Supplementary note: sequence edits in an antibody Fv directed at a PilZ domain-containing protein

The target was a PilZ domain-containing protein from Oceanospirillaceae, and the sequence shown may be one domain of it. PilZ domains are best known as bacterial receptors for the second messenger cyclic di-GMP.

Target sequence: MVSNPVNQREHPRFQPRQTISCQDLDGRISGRVMNLSESGFMLMSNAPSDVNESLIFRLELPLTPPHQITITSETIWCQKSSYSDEYGIGIQITQIDDLAYAALRRFLGDTNQATAA

The binder was an antibody Fv, with the heavy-chain variable domain called HC and the light-chain variable domain LC. Residues were numbered sequentially along each chain as shown.

Starting design: VH: DVQLQESGPSLVKPSQTLSLTCSVTGDSITINRWSWIRKFPGNRLEYMGYVDANDNTYYNPSLKSRISITRDTSKNQYYLDLNSVTTEDTATYYCANNFFEYWGQGTLVTVSA VL: DIVLTQSPATLSVTPGNSVSLSCRASQSIEELLHWYQQKSHESPRLLIKFADDRESGIPSRFSGSGSGTDFTLSINSVETEDFGMYFCQQSYGGHKTFGGGTKLEIK

Computed backbone of the complex, before any changes:
């Protein structure tokens, strides 16, 4: 069951040109970011997440110099791959501090680092 | 579109509690931070604080003993309570979203005997 | 507290001319400085975030620059709708602060 988000904005998604590693604070979920926006991302992980689970992720943005950001999130969907033991996980960002948001915005605006999906 | 609207009394007596409501449409208050800002006579703006997605709060140190910011996610509303007001708390009060992209219309609150 | 000092306090300009508004921080705030416009009887309107990132819907005649302690809002070819108050605001510190404002007026 997907709760209908009340009046949420959609942001453009970008595919990173370099692997962005992603790990929750407890280390249970780790993987790579497949696409990313100001409001969310999709990751491929070896571990599942339950819908509506709240997690804090660390993302390694490939900026110069590399920059780790921390975000608070909610799992929107999780699907097991038909051809591997991986899970696709759709994540909504629910909280991000100003410095991390600035770094995210710099990354998304850098056409050498991300392409529009 | 995201819209915020302040509501509450326009006149409060000294020593009472100023209580305001921010009603939000077009976005969910369960995500991000939701802030209160006030503007004094003479155009000075002061950040008051926020409540976030986990009910954590930040309060301006100058107000910390008197301020409370809370929310009701079922109504998509958040609230300001400012205790023990004086005439120096006379200001226009605004609510604003994360990163202050959207502001309410503002409500003038006068503190007077 | 991080103090933001805006200058000049008042700036008189003939429409069509260009202006620059200054905001100086009492310590480095990196690029975490934001600009707002407030016209009479209106709420503040975000113009520029993170020093130079123009908000969606803001005319291209508005631009921002600077980092560290010295920041500038530029308005190329001022239009009559641009008159009003302009505030800078920093989000580097735990406590956000605003500058005292610059009044842009016709003359």
């Amino acid at each position: 069951m997907v709760s209908n988000p009340v009046n949420q904005r959609e942001h453009p998604r970008f595919q990173p040109r370099q692997t962005i590693s992603c790990q929750d604070l407890d280390g249970r979920i780790s993987g790579r970011v497949m696409n990313l926006s100001e409001s969310g991302f999709m990751l491929m992980s070896n571990a599942p997440s339950d819908v509506n689970e709240s997690l804090i992720f660390r993302l390694e943005l490939p900026l110069t110099p590399p920059h780790q950001i921390t975000i608070t999130s909610e799992t929107i969907w999780c699907q097991k791959s038909s051809y591997s033991d991986e899970y696709g996980i759709g994540i909504q960002i629910t909280q991000i501090d100003d410095l991390a948001y600035a770094a995210l915005r710099r990354f998304l605006g850098d056409t050498n680092q991300a392409t529009a999906a | 579109d995201v819209q915020l609207q302040e509501s509450g009394p326009s006149l409060v007596k000294p020593s009472q509690t100023l209580s305001l409501t921010c009603s939000v449409t077009g976005d969910s208050i369960t995500i991000n931070r939701w802030s209160w800002i006030r503007k004094f006579p003479g155009n000075r703006l002061e950040y008051m604080g926020y409540v976030d997605a986990n009910d954590n709060t930040y309060y301006n140190p100058s107000l910390k003993s008197r301020i409370s910011i809370t929310r009701d996610t079922s109504k998509n509303q958040y609230y300001l309570d400012l205790n023990s007001v004086t005439t120096e708390d006379t200001a226009t009060y605004y609510c604003a979203n994360n990163f202050f992209e959207y502001w309410g219309q503002g409500t003038l609150v006068t503190v007077s005997a | 507290d991080i103090v933001l000092t805006q200058s000049p306090a008042t700036l008189s300009v003939t429409p069509g001319n260009s202006v620059s508004l200054s905001c100086r921080a009492s310590q480095s705030i990196e690029e975490l400085l934001h600009w707002y416009q407030q016209k009479s009887h209106e709420s503040p309107r975000l113009l520029i975030k993170f020093a130079d990132d123009r908000e969606s819907g803001i005319p291209s005649r508005f631009s921002g620059s600077g980092s560290g302690t010295d920041f500038t809002l530029s308005i190329n070819s001022v239009e009559t709708e641009d008159f009003g108050m302009y505030f800078c605001q920093q989000s580097y510190g735990g406590h956000k602060t605003f500058g005292g404002g610059t009044k842009l007026e016709i003359k």

The site combined a target strand (Gln92 to Gln95), a short loop (Ile96 and Asp97) and a helix running from Asp98 to Arg106, with Thr72 on a neighboring strand. It was mixed in character: Asp97 and Asp98 were acidic, Arg105 and Arg106 were basic, and Leu99, Tyr101 and Ala102 offered nonpolar surface. Arg9, near the target's N-terminus, lay within reach of HC. In the starting model, HC covered mainly the strand and loop, and LC covered the helix.

All structures and binding outcomes described here were calculated; none was tested at the bench. Each design was compared with the parent sequence, meaning the best design up to that point.

1. The first design carried one edit, LC L32V, in CDR-L1. In the parent sequence, LC Leu32 made nonpolar contact with target Leu99. Predicted binding was weaker with the edit, and the parent sequence was kept. The model did not place Val32 reliably against the target. Valine is also nonpolar but smaller, so it may have covered Leu99 less well.

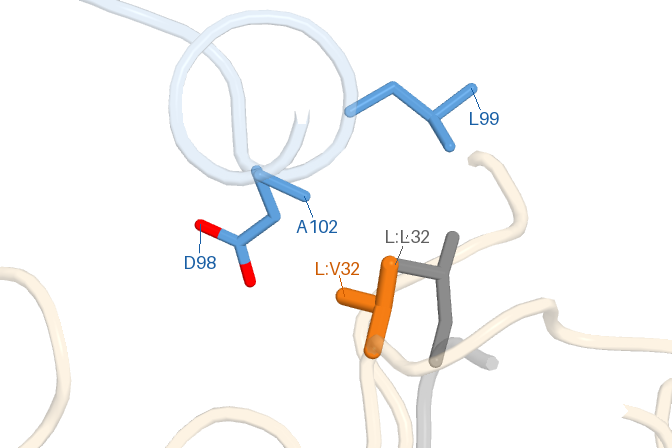
Figure 1. Close-up of LC L32V with target Asp98, Leu99 and Ala102; the old side chain is gray, the new one orange and the target's residues blue. Here and below, any dashes link polar atoms that lie close in one sampled model; the description keeps to bonds found in a majority of the models.

2. This design joined HC I31V in CDR-H1 with LC F50V in CDR-L2. HC Ile31 had rested against target Gln92 and Thr94, and LC Phe50 against target Tyr101 and Ala102. The pair was predicted to weaken binding, so the parent sequence stood. Contacts for both valines were left unresolved. Each edit removed nonpolar bulk, which probably reduced the buried surface, but the two effects could not be separated.

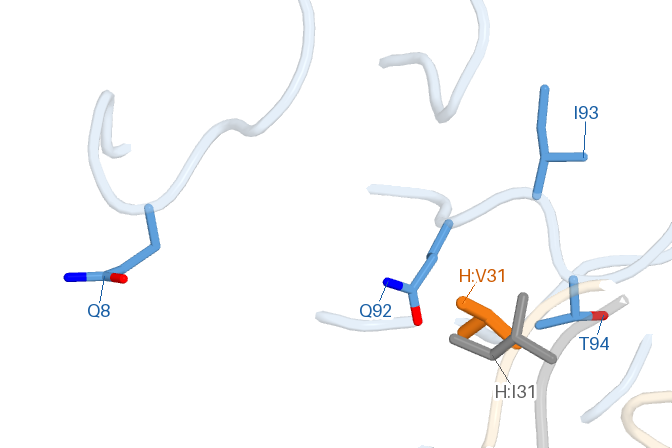
Figure 2. Close-up of HC I31V with target Gln8, Gln92, Ile93 and Thr94.

3. Two HC edits were combined, I31N in CDR-H1 and D52Q in CDR-H2. Ile31 had lain against target Gln92 and Thr94, while Asp52 had hydrogen-bonded to target Gln95 and sat close against it. Predicted binding fell below that of the parent sequence, which was retained. Neither new residue had a trustworthy set of contacts. One likely factor was the polar Asn31, a poor substitute for a nonpolar side chain.

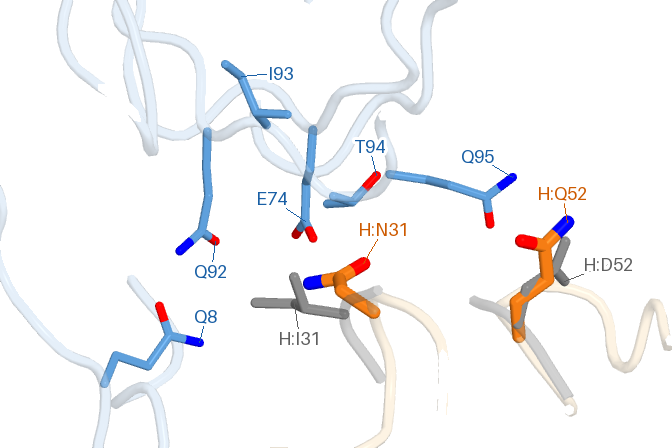
Figure 3. Close-up of HC I31N and D52Q, laid onto the earlier design's pose, with target Gln8, Glu74, Gln92, Ile93, Thr94 and Gln95.

4. The edits here were HC N54I in CDR-H2, HC F99N in CDR-H3 and LC L32V in CDR-L1. HC Asn54 had made only slight contact with target Thr72, HC Phe99 had covered target Asp98 and Tyr101, and LC Leu32 had met target Leu99. Together they were predicted to diminish binding, and the parent sequence was unchanged. The new contacts were too uncertain to read. Because LC L32V had also scored below the parent sequence alone, it plausibly contributed; the shares of the other two were unknown.

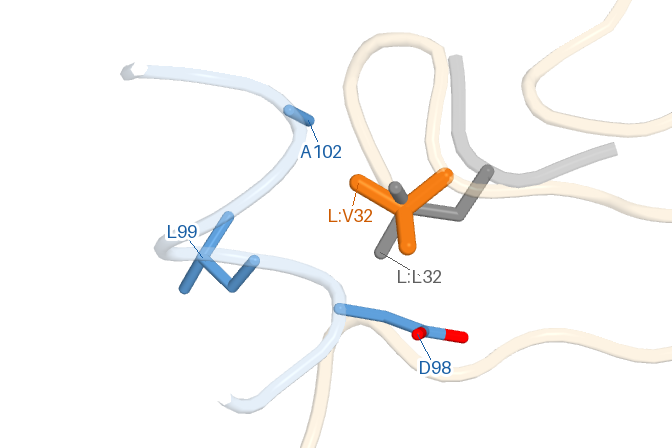
Figure 4. Close-up of LC L32V with target Asp98, Leu99 and Ala102.

5. Three HC edits were made: I31P in CDR-H1, D52E in CDR-H2 and Y102W in CDR-H3. Ile31 had touched target Gln92 and Thr94, Asp52 had bonded to target Gln95, and Tyr102 had hydrogen-bonded to target Arg9. The outcome was weaker predicted binding, and the parent sequence was carried on. No contacts could be assigned with confidence to the replacements. Glu52 kept the negative charge of Asp52 but was longer, which may have suited the close approach to Gln95 less well.

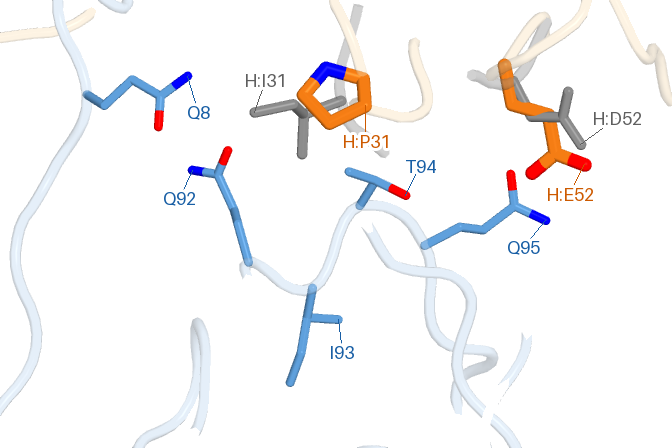
Figure 5. Close-up of HC I31P and D52E, laid onto the earlier design's pose, with target Gln8, Gln92, Ile93, Thr94 and Gln95.

6. A single edit, HC N98Q, was made in CDR-H3, where Asn98 had only grazed target Ile96. It was predicted to boost binding by a large margin, and this design became the new parent sequence. The Gln98 side chain hydrogen-bonded to the backbone of target Ile96 and also to target Asp98. Elsewhere, LC Lys96 gained a salt bridge with target Asp98. Glutamine has the same amide group as asparagine on a longer side chain, so added reach probably explained the new bonds.

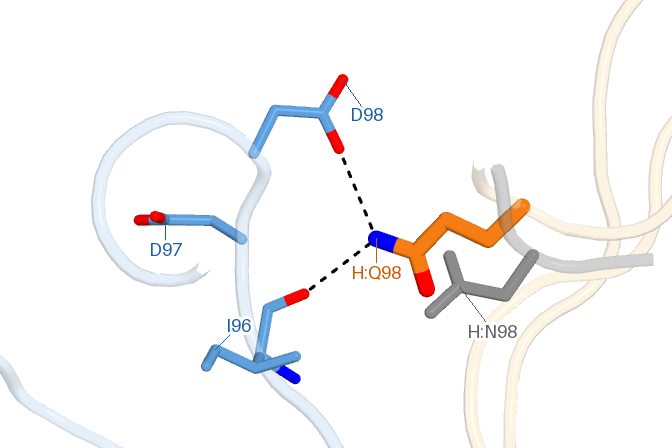
Figure 6. Close-up of HC N98Q with target Ile96, Asp97 and Asp98.

7. HC N32D in CDR-H1 was paired with HC F99L in CDR-H3. Asn32 had formed a backbone-to-backbone hydrogen bond with target Thr94, and Phe99 had covered target Asp98 and Tyr101. Predicted binding was far weaker than for the parent sequence, which remained in place. The modelled contacts of Asp32 and Leu99 were not dependable. Leucine lacks the aromatic ring of phenylalanine and may have matched Tyr101 less well, though the Asp32 edit could equally have been to blame.

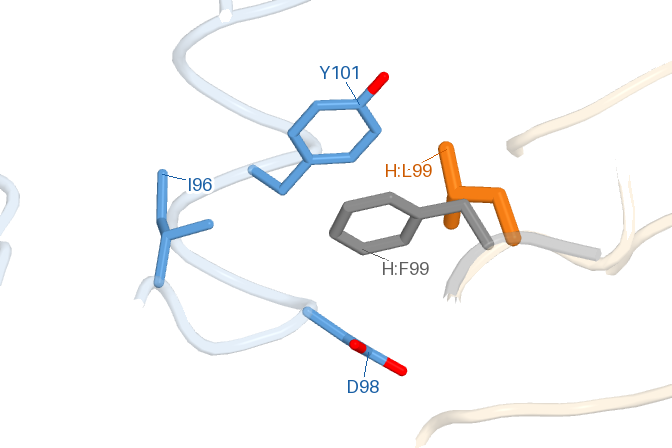
Figure 7. Close-up of HC F99L, laid onto the earlier design's pose, with target Ile96, Asp98 and Tyr101.

8. This design held HC I31Q in CDR-H1, HC D52Q in CDR-H2 and LC F50G in CDR-L2. HC Ile31 had contacted target Gln92 and Thr94, HC Asp52 had bonded to target Gln95, and LC Phe50 had spread over target Tyr101, Ala102 and Arg105. The combination was predicted to weaken binding greatly, and the parent sequence was kept. The interface around all three edits was poorly defined. Glycine has no side chain to replace the phenylalanine ring, a probable part of the loss.

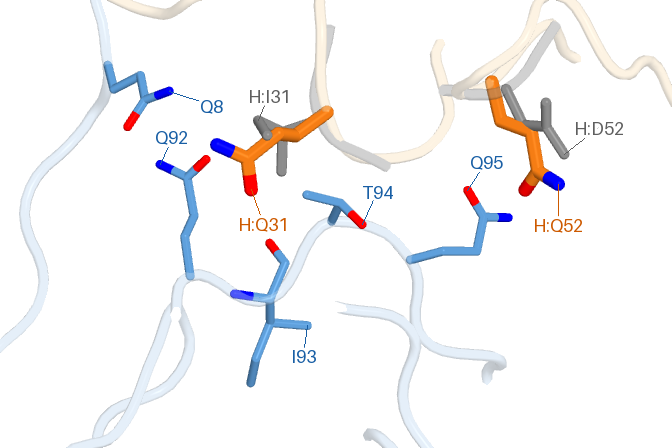
Figure 8. Close-up of HC I31Q and D52Q, laid onto the earlier design's pose, with target Gln8, Gln92, Ile93, Thr94 and Gln95.

9. The edits were HC E101M in CDR-H3, LC L32G in CDR-L1 and LC D53F in CDR-L2. HC Glu101 had formed a salt bridge with target Arg9, although it also lay near the like-charged target Glu38. LC Leu32 had touched target Leu99, and LC Asp53 had paired with target Arg105. Predicted binding dropped far below that of the parent sequence, which was not replaced. Nothing firm could be said about the new contacts. The loss of two acidic partners for target arginines was a likely contributor, alongside the loss of the Leu32 side chain.

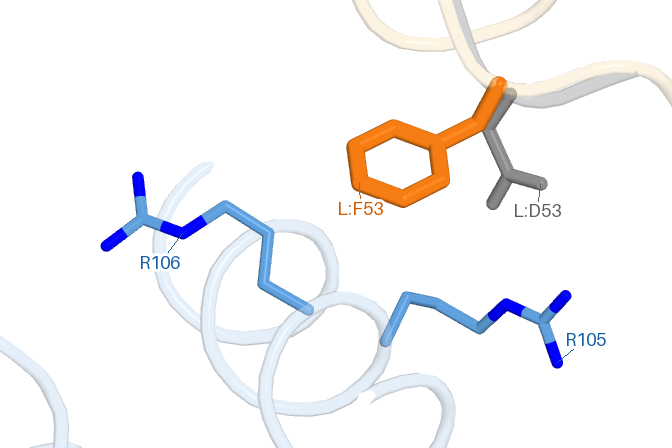
Figure 9. Close-up of LC D53F, laid onto the earlier design's pose, with target Arg105 and Arg106.

10. Two neighboring CDR-H1 residues were changed, HC N32G and HC R33K. Asn32 had held target Thr94 through a backbone-to-backbone hydrogen bond, and Arg33 had only brushed target Asp97 and Asp98. Binding was predicted to be stronger, and the design became the parent sequence. Gly32 kept the backbone bond, while Lys33 formed a salt bridge with target Asp97. HC Asp27 and LC Glu30 also gained salt bridges, with target Arg9 and Arg106 respectively, and LC Leu32 reached target Ala102. HC Ala53 lost its backbone hydrogen bond to target Gln95, and LC Lys49 no longer sat near the like-charged Arg105. The added charge pairs probably helped, but the two edits were not tested apart.

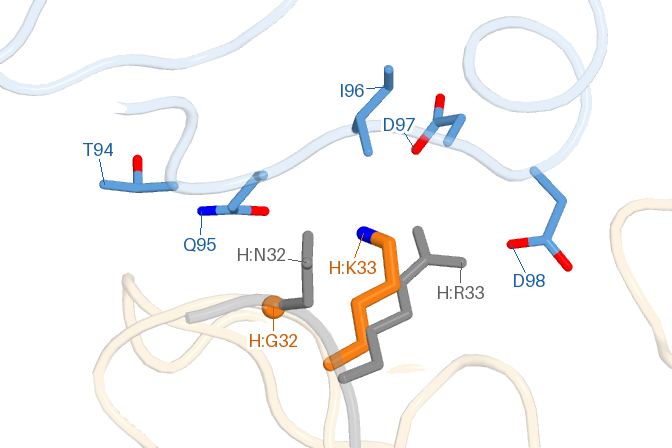
Figure 10. Close-up of HC R33K and N32G with target Thr94, Gln95, Ile96, Asp97 and Asp98.

11. HC D27F and HC I31Y, both in CDR-H1, were joined with LC S91L in CDR-L3. HC Asp27 had paired with target Arg9, HC Ile31 had rested on target Thr94, and LC Ser91 had lain against target Asp98. Predicted binding was far weaker, and the parent sequence persisted. Phe27 moved onto target Asn4 and Pro5, Tyr31 stayed on Thr94, and Leu91 kept only a slight touch on Asp98. The binding pose shifted, which cost the salt bridges of HC Lys33 with Asp97 and LC Glu30 with Arg106, as well as LC Leu32's contact with Asp98. LC Lys49 again came near Arg105. The three bulkier side chains may have forced the shift.

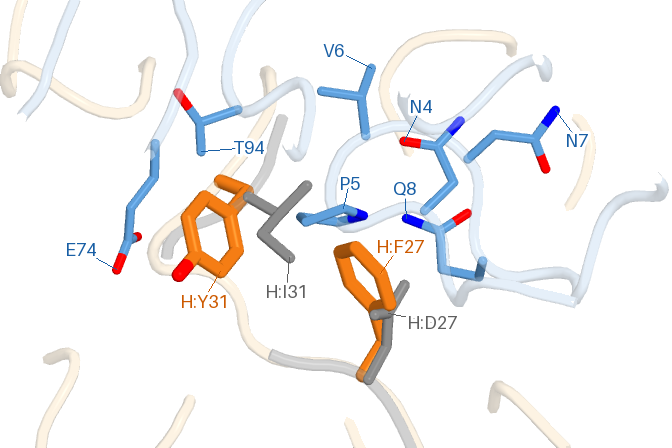
Figure 11. Close-up of HC I31Y and D27F with target Asn4, Pro5, Val6, Asn7, Gln8, Glu74 and Thr94.

12. Proline was introduced twice, as HC A53P in CDR-H2 and LC F50P in CDR-L2. HC Ala53 had made faint contact with target Thr94 and Gln95, whereas LC Phe50 had covered target Tyr101, Ala102 and Arg105. The pair was predicted to diminish binding greatly, so the parent sequence was left as it was. Neither proline could be placed with assurance. Proline is smaller than phenylalanine and not aromatic, so Pro50 probably covered the helix less well; the part played by Pro53 was unclear.

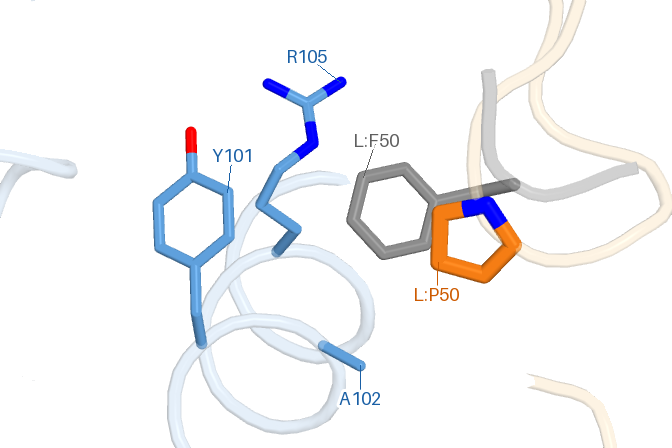
Figure 12. Close-up of LC F50P with target Tyr101, Ala102 and Arg105.

13. This design combined HC D27T in CDR-H1, LC E30Q in CDR-L1 and LC F50L in CDR-L2. HC Asp27 had paired with target Arg9, LC Glu30 with target Arg106, and LC Phe50 had covered target Tyr101, Ala102 and Arg105. Predicted binding was weaker, and the parent sequence was maintained. Thr27 had no lasting contact, Gln30 only skimmed target Leu99, and Leu50 kept Ala102 and Arg105 but lost Tyr101. HC Phe99 gained contact with target Ile96, while HC Glu101 and LC Lys49 came near the like-charged Glu38 and Arg105. Neutral Gln30 could not keep the salt bridge with Arg106, one plausible source of the loss.

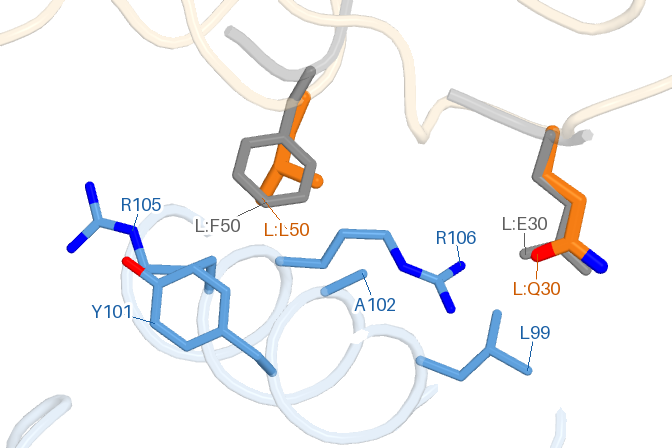
Figure 13. Close-up of LC F50L and E30Q with target Leu99, Tyr101, Ala102, Arg105 and Arg106.

14. HC N54S, in CDR-H2, was tested alone. Asn54 had made marginal contact with target Thr72 and Gln95. Predicted binding was about the same, and the parent sequence was not replaced. Ser54 did form a hydrogen bond to Gln95, yet this brought no visible gain. HC Asp52 already bonded to Gln95, so the extra bond may have been largely redundant.

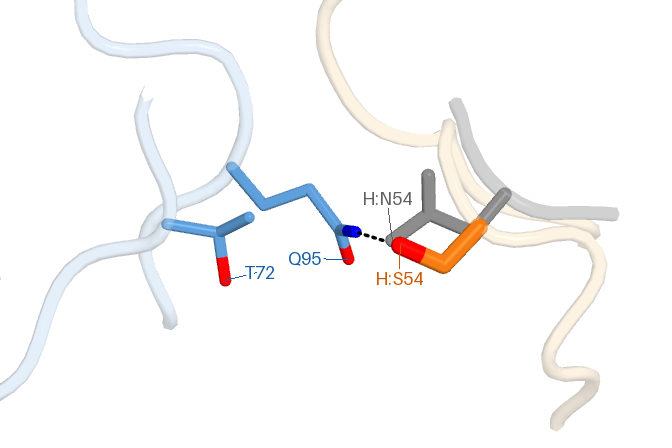
Figure 14. Close-up of HC N54S with target Thr72 and Gln95.

15. HC N54G in CDR-H2 was combined with HC F99W in CDR-H3. Asn54 had skirted target Thr72 and Gln95, and Phe99 had covered target Asp98 and Tyr101. The design was predicted to weaken binding by a wide margin, and the parent sequence held. Gly54 kept a trace of contact with Gln95. Trp99 still covered Asp98 and Tyr101 and added Ile96, but salt bridges from HC Asp27 to Arg9 and LC Glu30 to Arg106 were lost, as was the HC Gln98 bond to Asp98. LC Lys49 also drew near Arg105. The larger tryptophan may have gained local contact at the expense of its surroundings.

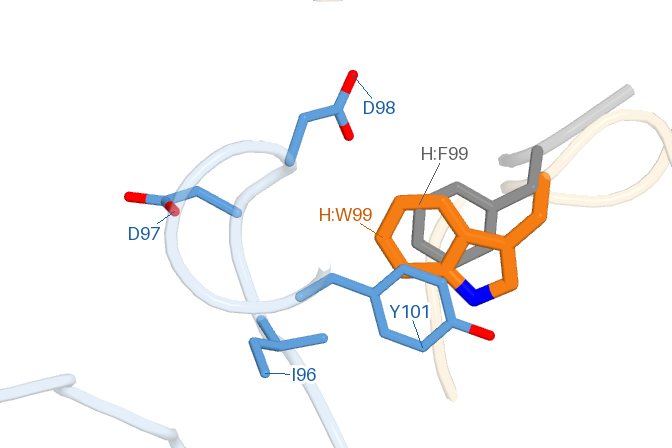
Figure 15. Close-up of HC F99W with target Ile96, Asp97, Asp98 and Tyr101.

16. The edits were HC D27L in CDR-H1, HC D55G in CDR-H2 and LC G94L in CDR-L3. HC Asp27 had formed a salt bridge with target Arg9; the other two residues had no lasting contact with the target. Predicted binding was stronger, and this design became the parent sequence. None of the three new residues touched the target steadily. HC Phe99 lost its contact with Asp98, and LC Lys49 returned to the neighborhood of Arg105. The contacts did not explain the gain, and no single edit could be credited.

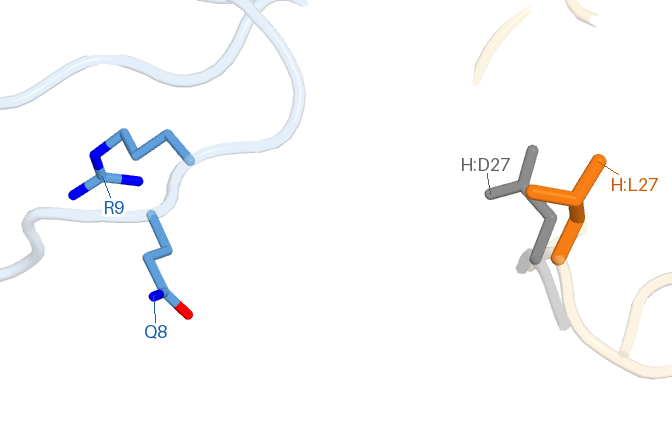
Figure 16. Close-up of HC D27L with target Gln8 and Arg9.

17. HC I31R in CDR-H1 was grouped with LC E31Q in CDR-L1 and LC Y92I in CDR-L3. HC Ile31 had rested on target Thr94, LC Glu31 had both paired with and lain along target Arg106, and LC Tyr92 had covered target Leu99. Predicted binding was far weaker, and the parent sequence was preserved. Arg31 formed a salt bridge with target Glu10 and touched Gln92 and Thr94, but LC Gln31 and Ile92 lost steady contact. As the pose shifted, HC Phe99 and LC Ser91 engaged Asp98, while HC Lys33 and LC Glu30 lost their salt bridges with Asp97 and Arg106. Removing the charge of LC Glu31 probably loosened the hold on Arg106.

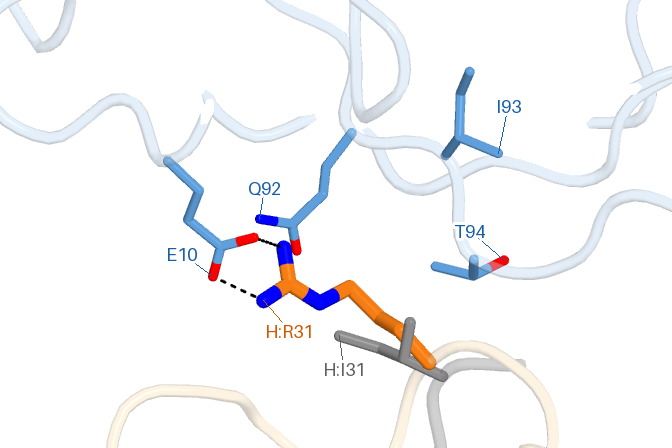
Figure 17. Close-up of HC I31R with target Glu10, Gln92, Ile93 and Thr94.

18. Three HC edits were made, T30W and I31S in CDR-H1 and D52N in CDR-H2. Thr30 had just met target Thr94, Ile31 had rested on the same residue, and Asp52 had bonded to and lain against target Gln95. Binding was predicted to be far weaker, and the parent sequence was unchanged. Trp30 made only light contact with target Glu74 and Thr94, Ser31 still touched Thr94, and Asn52 kept the hydrogen bond but not the close contact with Gln95. LC Glu31 also lost its contact along Arg106. Serine is smaller and more polar than isoleucine, which may have weakened the nonpolar contact at Thr94.

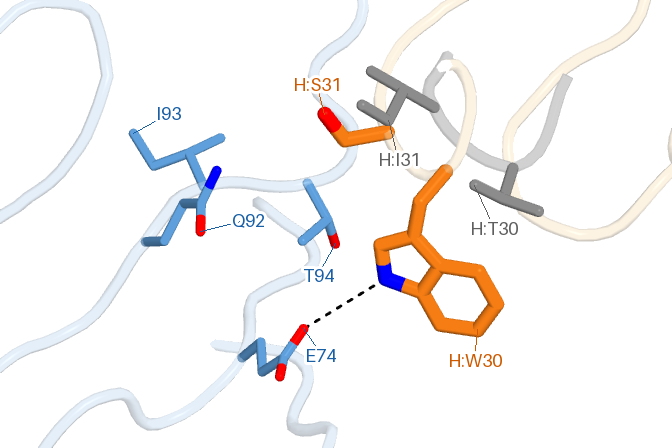
Figure 18. Close-up of HC I31S and T30W with target Glu74, Gln92, Ile93 and Thr94.

The best design overall was the one from paragraph 16, with predicted binding far stronger than that of the starting design. It carried HC D27L, N32G, R33K, D55G and N98Q, and LC G94L.

Final design: VH: DVQLQESGPSLVKPSQTLSLTCSVTGLSITIGKWSWIRKFPGNRLEYMGYVDANGNTYYNPSLKSRISITRDTSKNQYYLDLNSVTTEDTATYYCANQFFEYWGQGTLVTVSA VL: DIVLTQSPATLSVTPGNSVSLSCRASQSIEELLHWYQQKSHESPRLLIKFADDRESGIPSRFSGSGSGTDFTLSINSVETEDFGMYFCQQSYGLHKTFGGGTKLEIK

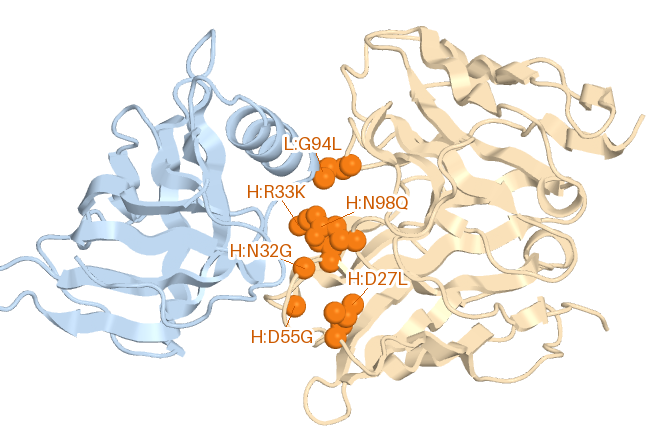
Figure 19. The whole final complex, with the target in pale blue, the binder in pale orange and the side chains that differ from the start as orange spheres.

Taken together, the predictions favored a binder that matched the target's alternating charge and nonpolar surface. The clearest lesson was at HC position 98, where glutamine, tested alone, reached the Ile96 backbone and Asp98. At HC position 33, lysine suited acidic Asp97, although it arrived together with Gly32. Position 32 appeared to need its backbone bond to Thr94 more than an asparagine side chain.

On the helix, the predictions favored acidic LC residues at positions 30, 31 and 53 facing Arg105 and Arg106; designs that neutralized any of them lost predicted binding, always alongside other edits. Nonpolar LC Leu32 was better supported, since shortening it to valine was unfavorable even alone. Phenylalanine was favored at LC position 50 and HC position 99. Smaller replacements at either position, and tryptophan at HC position 99, appeared only in weaker combinations.

On the strand, HC Ile31 and Asp52 were best left in place, though none of their replacements was tested alone. New contacts were no guarantee of benefit: Arg31 and Trp99 gained some in designs that lost others, and Ser54 gained a bond without changing the prediction. HC Asp27 was dispensable in at least one combination, despite its salt bridge with Arg9. The predictions therefore advised against trading established charge pairs or nonpolar cover for isolated new contacts, and against bulky changes that might shift the pose.